# Tuning a nanobody against a bacterial monooxygenase, swap by swap

A lysine on one of the target's helices reached into a cluster of nanobody side chains, where it met aspartates, an asparagine and a tyrosine ring. That was the most distinctive feature of the starting interface with this target, an antibiotic biosynthesis monooxygenase from Flavobacteriia. Every structure and outcome here was computed, and none was measured at the bench.

Target sequence: MITRIVKLYFHPDKVQDFLDCFEDVKHKVNQFEGCRGMKLMRSETEVGLFFTYSQWDSESALENYRNSDTFKGLWSKIKPFFKEKSGAWTVADYYNGFNS

Starting nanobody: EVQLVESGGGLVQAGGSLRLSCAASGFTISKYNTYWYRQAPGKEREWVAAIDYKGGIRYADSVKGRFTISRDNSKNTVYLQMNSLKPEDTAVYYCNVDDLREYEFGADYWGQGTQVTVSS

Backbone model:
Amino acid sequence: MITRIVKLYFHPDKVQDFLDCFEDVKHKVNQFEGCRGMKLMRSETEVGLFFTYSQWDSESALENYRNSDTFKGLWSKIKPFFKEKSGAWTVADYYNGFNS
Amino acid sequence: EVQLVESGGGLVQAGGSLRLSCAASGFTISKYNTYWYRQAPGKEREWVAAIDYKGGIRYADSVKGRFTISRDNSKNTVYLQMNSLKPEDTAVYYCNVDDLREYEFGADYWGQGTQVTVSS
Repeated sequence: MITRIVKLYFHPDKVQDFLDCFEDVKHKVNQFEGCRGMKLMRSETEVGLFFTYSQWDSESALENYRNSDTFKGLWSKIKPFFKEKSGAWTVADYYNGFNS
Repeated sequence: EVQLVESGGGLVQAGGSLRLSCAASGFTISKYNTYWYRQAPGKEREWVAAIDYKGGIRYADSVKGRFTISRDNSKNTVYLQMNSLKPEDTAVYYCNVDDLREYEFGADYWGQGTQVTVSS
């Protein structure tokens, strides 16, 4: 199991357009083969700054998603809305205090 | 070995036309989403047009009806036909492709750009 974190930073006037796109695809992402779930987080202080947090069965499952119509279609729509280049990281828990 | 080369820029009078080319080498451009951006002096880069891997096309409102994006897979090239040019279209135009390599997240590639200057 692997964790994927994506930073998305949109122009303030494009935030609603992004949220509309996200609503259209969020369930397709959650239900994608090998996805264990995804959540969208937004900054409480910086307008336009969002993160997605998702978990995948394997690197291969994540790569299948990234090559899919679901991802490529979403990305082609939202990339024009970015104020700054996105970032993405694949990570694993080093320590998980939520279950201690 | 992966390259995007923009060409076709130049000086043109308002109302004129130019066709920009984005020639790709080292990969198959039709497998990816391709974007045109432009940047005028002292301004932020702005998105102009996109053609996705399925051939879906979108335009910024400022260029709808005047610009046409297209792709020729036999030449591995994306074009931007710019008609009814206005002084406000003056900028360096950049071709951009997302995710050029399947295993590099967040990677994208920009060419050096081609200057378009529209005189009044």

Residues are numbered sequentially along each chain, with no antibody numbering scheme, which makes that lysine target K79. Each candidate was built on, and compared with, the parent sequence, meaning the best design up to that point.

## I29L + Y53F

Binder I29, in CDR1, had no lasting contact with the target. Y53, in CDR2, hydrogen-bonded to target D69 and rested against D69 and K72. Once I29L + Y53F was introduced, the nanobody became a tighter predicted binder, and both swaps were carried forward.

F53 lost the hydrogen bond but kept the packing, L29 stayed out of the interface, and binder L100 gained contact with target F71 and W75. The tyrosine hydroxyl seemed dispensable, though neither swap could be credited alone.

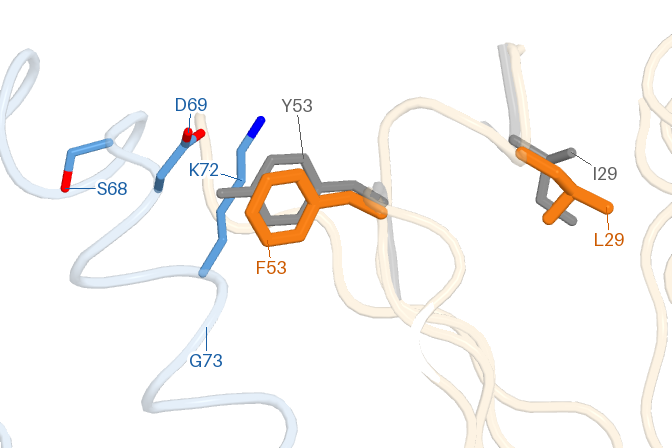
Y53F and I29L with target S68, D69, K72 and G73, showing old side chains in gray, new ones in orange and target residues in blue. Dashes in these pictures mark polar contacts in a single prediction; the text goes by what most predictions agree on, which may be fewer bonds.

## F53K + E104Y

Binder F53 lay against target D69 and K72, while E104, in CDR3, only grazed target R4, A88, W89 and T90. The prediction was that F53K + E104Y weakened binding greatly, so the pair was dropped.

Neither new side chain found a stable partner, and the nanobody shifted, with its N33 losing hold of target K72 and S76. A lysine near K72 may have traded ring packing for charge repulsion, but E104Y could also have been responsible.

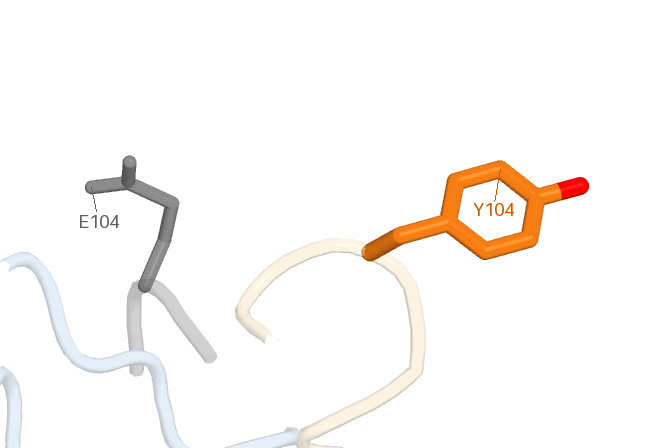
E104Y, with the old binder laid onto the new pose and no target residue near enough to draw.

## K54L + G106S

Binder K54 formed a salt bridge with target D69, and G106 brushed target K85. Against the target, the K54L + G106S form was predicted to perform far worse than the parent sequence, and it was set aside.

L54 made no lasting contact, whereas S106 leaned on K85 and hydrogen-bonded to it through the backbone. Leucine cannot pair with a carboxylate, so the missing salt bridge was the likelier cause, although the swaps were never separated.

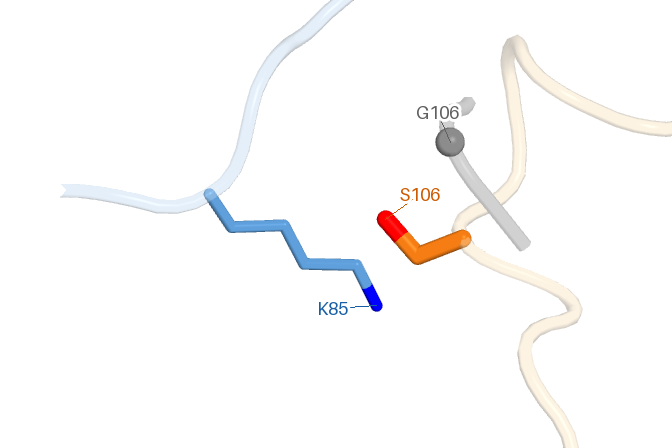
G106S beside target K85, with the old binder laid onto the new pose.

## R101T

R101, in the binder's CDR3, rested on target N67. For the binder carrying R101T, the modelled association was on par with that of the parent sequence, which stayed in place.

The shorter threonine only skimmed target R66. Since a long, charged side chain could go at no evident cost, its contact with N67 probably contributed little.

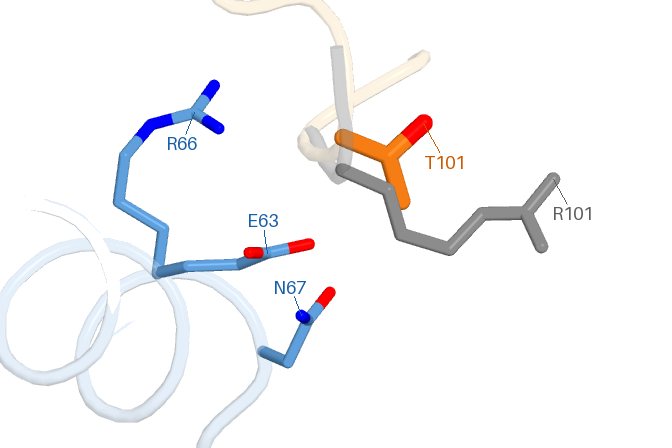
R101T with target E63, R66 and N67.

## N96H

Binder N96, at the base of CDR3, hydrogen-bonded to target K79. With N96H in place, the nanobody became a weaker predicted binder, so the asparagine stayed.

H96 still made the hydrogen bond, but binder D98 no longer packed against K79. The bulkier ring may have disturbed the arrangement around the lysine.

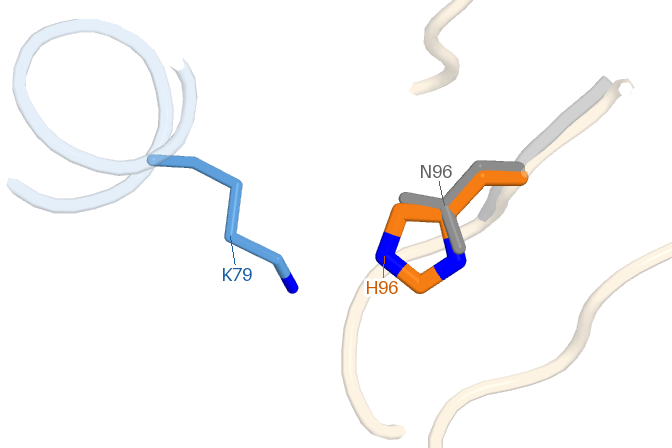
N96H beside target K79.

## L100F

Binder L100 nestled against target F71, K72 and W75, and its backbone hydrogen-bonded to target R66. L100F was expected to strengthen binding, and this candidate became the parent sequence.

F100 kept the same packing partners without the backbone bond. Elsewhere, binder F105 gained contact with target S86, while binder D98 lost its packing against target K79. A flat phenyl ring plausibly suited the aromatic patch of F71 and W75 better than a branched leucine did.

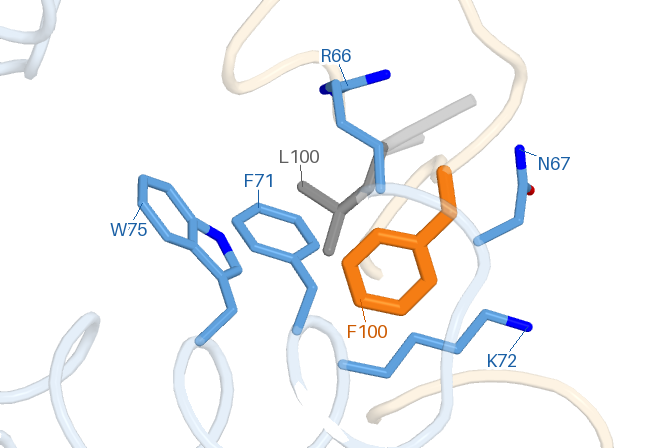
L100F with target R66, N67, F71, K72 and W75.

## D98E + F100W

Binder D98 made a salt bridge with target K79, and F100 covered target F71, K72 and W75. The D98E + F100W form was computed to perform worse than the parent sequence and was not kept.

E98 retained the salt bridge, hydrogen-bonded to W75 and pressed against W75 and K79. W100 made a backbone bond to target R66 but packed only against F71, and binder F105 lost touch with target S86. Enlarging both side chains may have crowded the area around W75, though either swap could have caused the decline.

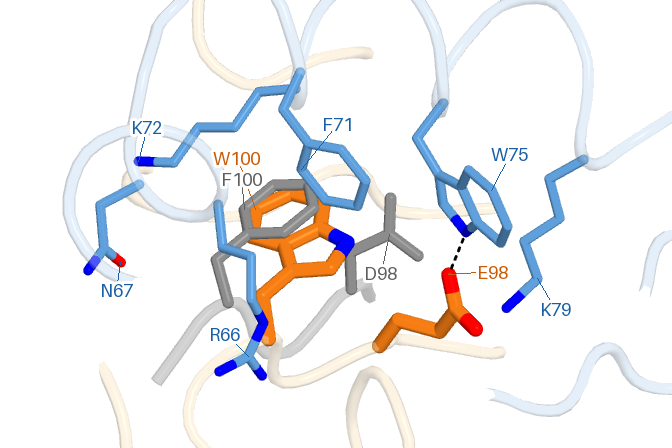
F100W and D98E with target R66, N67, F71, K72, W75 and K79.

## F105I

Binder F105 spanned target V6, W75, S86, G87 and A88. With F105I, the predicted association matched that of the parent sequence, which kept its phenylalanine.

I105 reached the same residues, and binder R58 added a hydrogen bond to target S76. This largely nonpolar surface apparently did not require an aromatic ring.

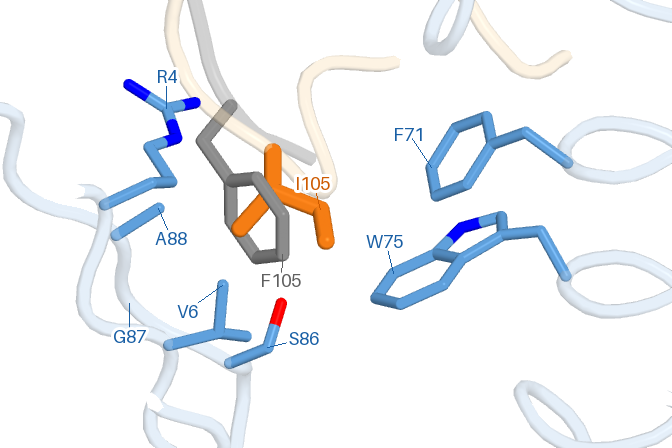
F105I with target R4, V6, F71, W75, S86, G87 and A88.

## N96Y

This swap again replaced the binder asparagine that hydrogen-bonded to target K79. Once N96Y was introduced, predicted binding became much weaker, and the candidate was discarded.

Y96 both hydrogen-bonded to K79 and lay against it, but the surrounding contacts were reshuffled. Binder N33 traded its bond to the backbone of target K72 for one to S76, and binder E102 lost its backbone bond to target R66. Together with N96H, this suggested that the position had little room for a ring.

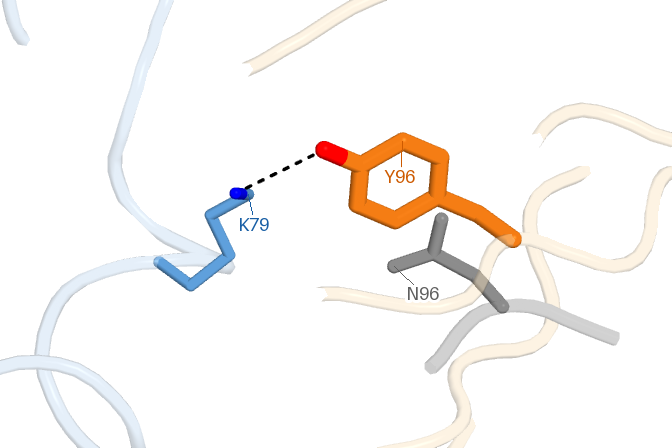
N96Y beside target K79.

## Y32R

Y32, in the binder's CDR1, had no consistent contact with the target. The prediction was that Y32R strengthened binding, and the swap joined the parent sequence.

R32 had no consistent contact either, but binder E104 gained a salt bridge with target K85. An indirect effect on the shape of CDR3 was possible, although the contacts at position 32 did not explain the gain.

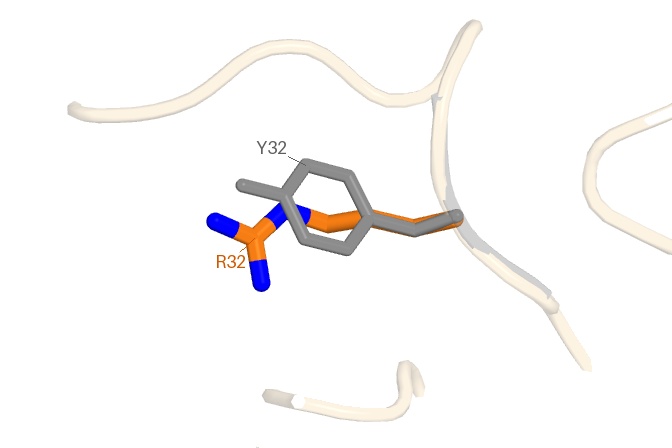
Y32R, with no target residue near enough to draw.

## R101G + F105P

By now binder R101 had no lasting target contact, while F105 lay across target V6, F71, W75, S86, G87 and A88. The R101G + F105P form was modelled as performing on a par with the parent sequence and was not adopted.

G101 made a backbone hydrogen bond to target R66, P105 touched only G87 and A88, and binder E104 lost its salt bridge to target K85. The new bond might have offset these losses, or the lost contacts might have mattered little.

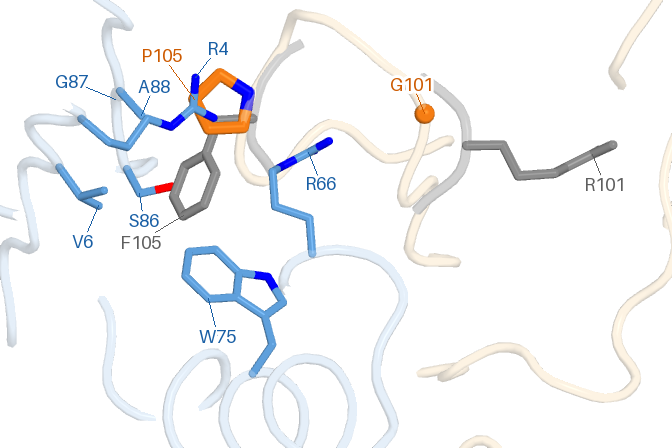
F105P and R101G with target R4, V6, R66, W75, S86, G87 and A88.

## D108L

Binder D108, like D98, formed a salt bridge with target K79. For the binder carrying D108L, the computed association was disfavored relative to the parent sequence, so the aspartate remained.

L108 found no stable partner. Binder F100 gained a backbone bond to target R66, which apparently could not make up for removing a negative charge beside the lysine.

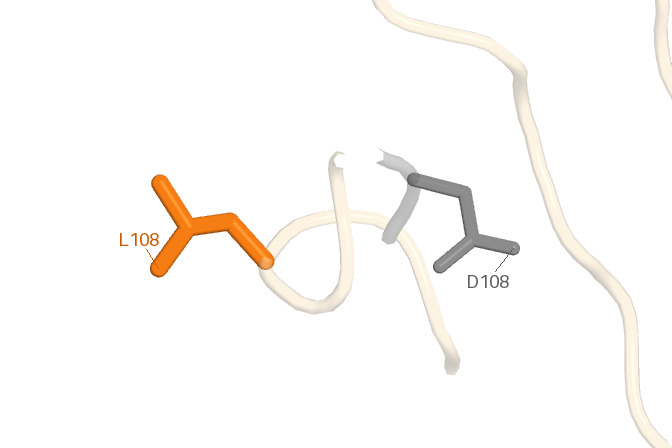
D108L, with the old binder laid onto the new pose and no target residue close enough to show.

## D108E

The same binder aspartate, paired with target K79, was next lengthened by one carbon. With D108E, the nanobody was predicted to bind neither more tightly nor more weakly, and the parent sequence stood.

E108 preserved the salt bridge. Set beside D108L, this implied that charge mattered more here than exact length.

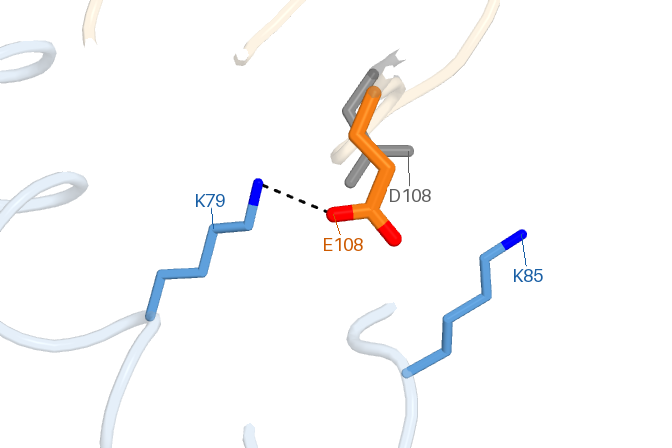
D108E with target K79 and K85.

## F105P

Here binder F105, which covered target V6, F71, W75 and S86 through A88, was changed to proline on its own. F105P was expected to leave binding about unchanged and was not carried forward.

P105 again contacted only G87 and A88. Proline therefore seemed tolerable without help from R101G, and the phenylalanine's broad footprint probably overstated its importance.

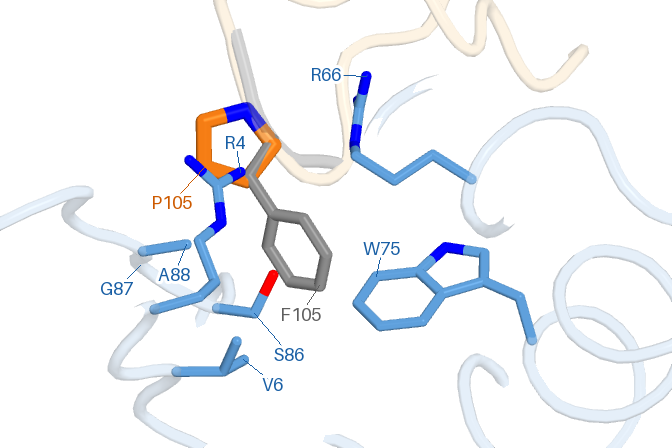
F105P with target R4, V6, R66, W75, S86, G87 and A88.

## K31D + R101G

Neither K31 nor R101 of the binder held a lasting contact with the target. The K31D + R101G form was predicted to perform about as well as the parent sequence, which was retained.

D31 just grazed target K72, G101 again made its backbone bond to target R66, and binder F105 slipped off target G87. Both swapped positions appeared peripheral, since even a charge reversal made little difference in this pairing.

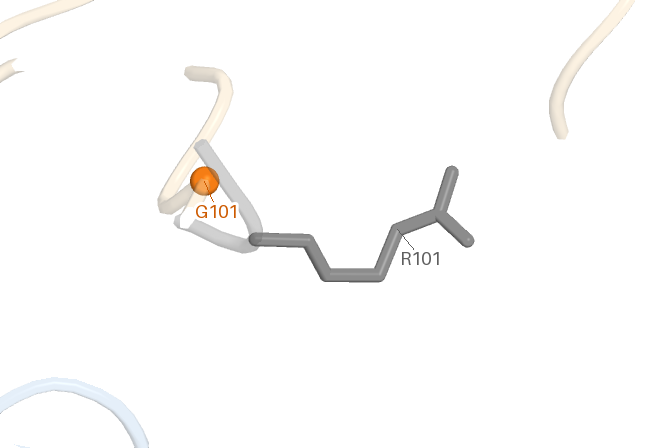
R101G, with no target residue drawn.

## D98I

Binder D98 was still paired with the positive charge of target K79. For the binder carrying D98I, the modelled association was strongly disfavored relative to the parent sequence, and the swap was rejected.

I98 sat against target W75 and K79 but could not form a salt bridge. Binder Y35 and Y37 picked up hydrogen bonds, while E104 lost its bridge to target K85 and F105 lost contact with target V6. Nonpolar packing was likely a poor substitute for a carboxylate next to the lysine.

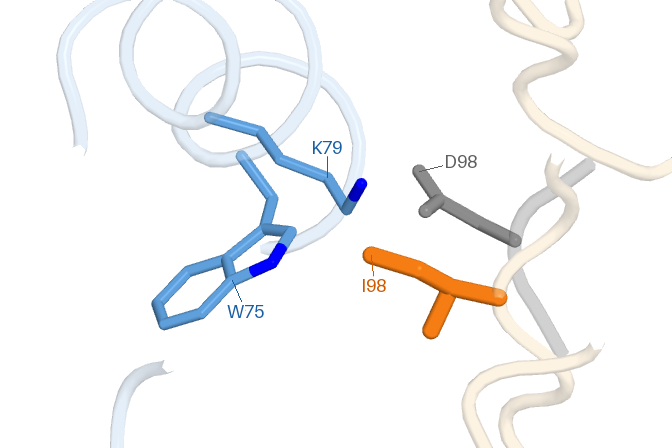
D98I with target W75 and K79.

## F105I alongside R32

F105I returned in a parent sequence that now carried Y32R, with binder F105 touching target V6, F71, W75, S86, G87 and A88. Once the swap was made, predicted binding was neither tighter nor weaker, and F105 stayed.

I105 kept all of those contacts, again suggesting that an aliphatic side chain could serve as well as a ring.

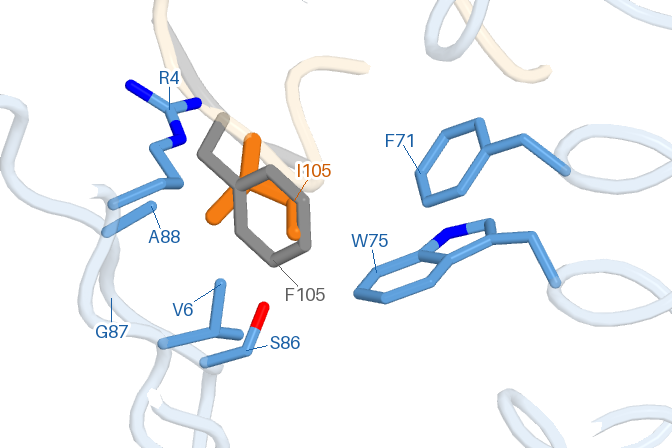
F105I with target R4, V6, F71, W75, S86, G87 and A88.

## I29L + Y32R + Y53F + L100F

The best design overall was the candidate that added Y32R to I29L, Y53F and L100F. Its predicted binding was far better than that of the starting nanobody, and its interface was modelled with confidence.

Final sequence: EVQLVESGGGLVQAGGSLRLSCAASGFTLSKRNTYWYRQAPGKEREWVAAIDFKGGIRYADSVKGRFTISRDNSKNTVYLQMNSLKPEDTAVYYCNVDDFREYEFGADYWGQGTQVTVSS

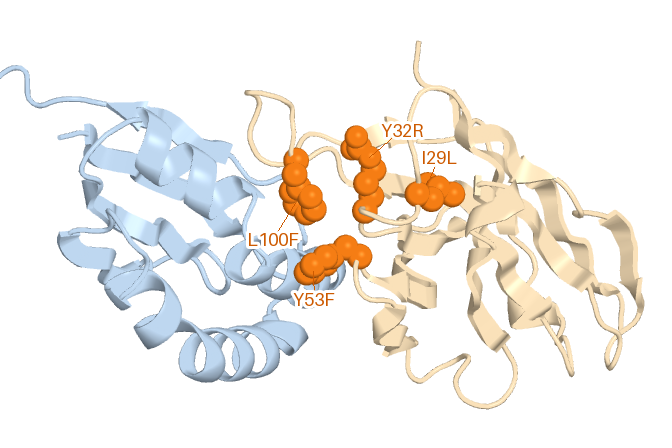
The whole final complex, with the target in pale blue, the binder in pale orange and side chains that differ from the start as orange spheres.

## What this target wanted from a binder

Above all, the predictions favored a compact, polar, negatively charged setting for target K79. On the binder, that meant asparagine at 96, aspartate at 98 and either acid at 108. Beside it, they preferred phenylalanine at binder position 100, against target F71, K72 and W75.

Near target D69, the favored designs had an aromatic ring at binder position 53 and a lysine at 54, although that evidence came from paired swaps. Binder N33, Y35, W47 and R58 lined the target's helical stretch from K72 to P80 but were never varied. Arginine was favored at binder position 32 without a lasting contact of its own, while 101 was permissive and 105 accepted phenylalanine, isoleucine or proline.

The predictions argued against rings at binder position 96 and nonpolar replacements for the acids at 98 and 108. Less certainly, they also disfavored removing the charge at 54 or enlarging 98 and 100 together. Around target K79, extra packing did not appear to compensate for a lost charge or a poorer fit.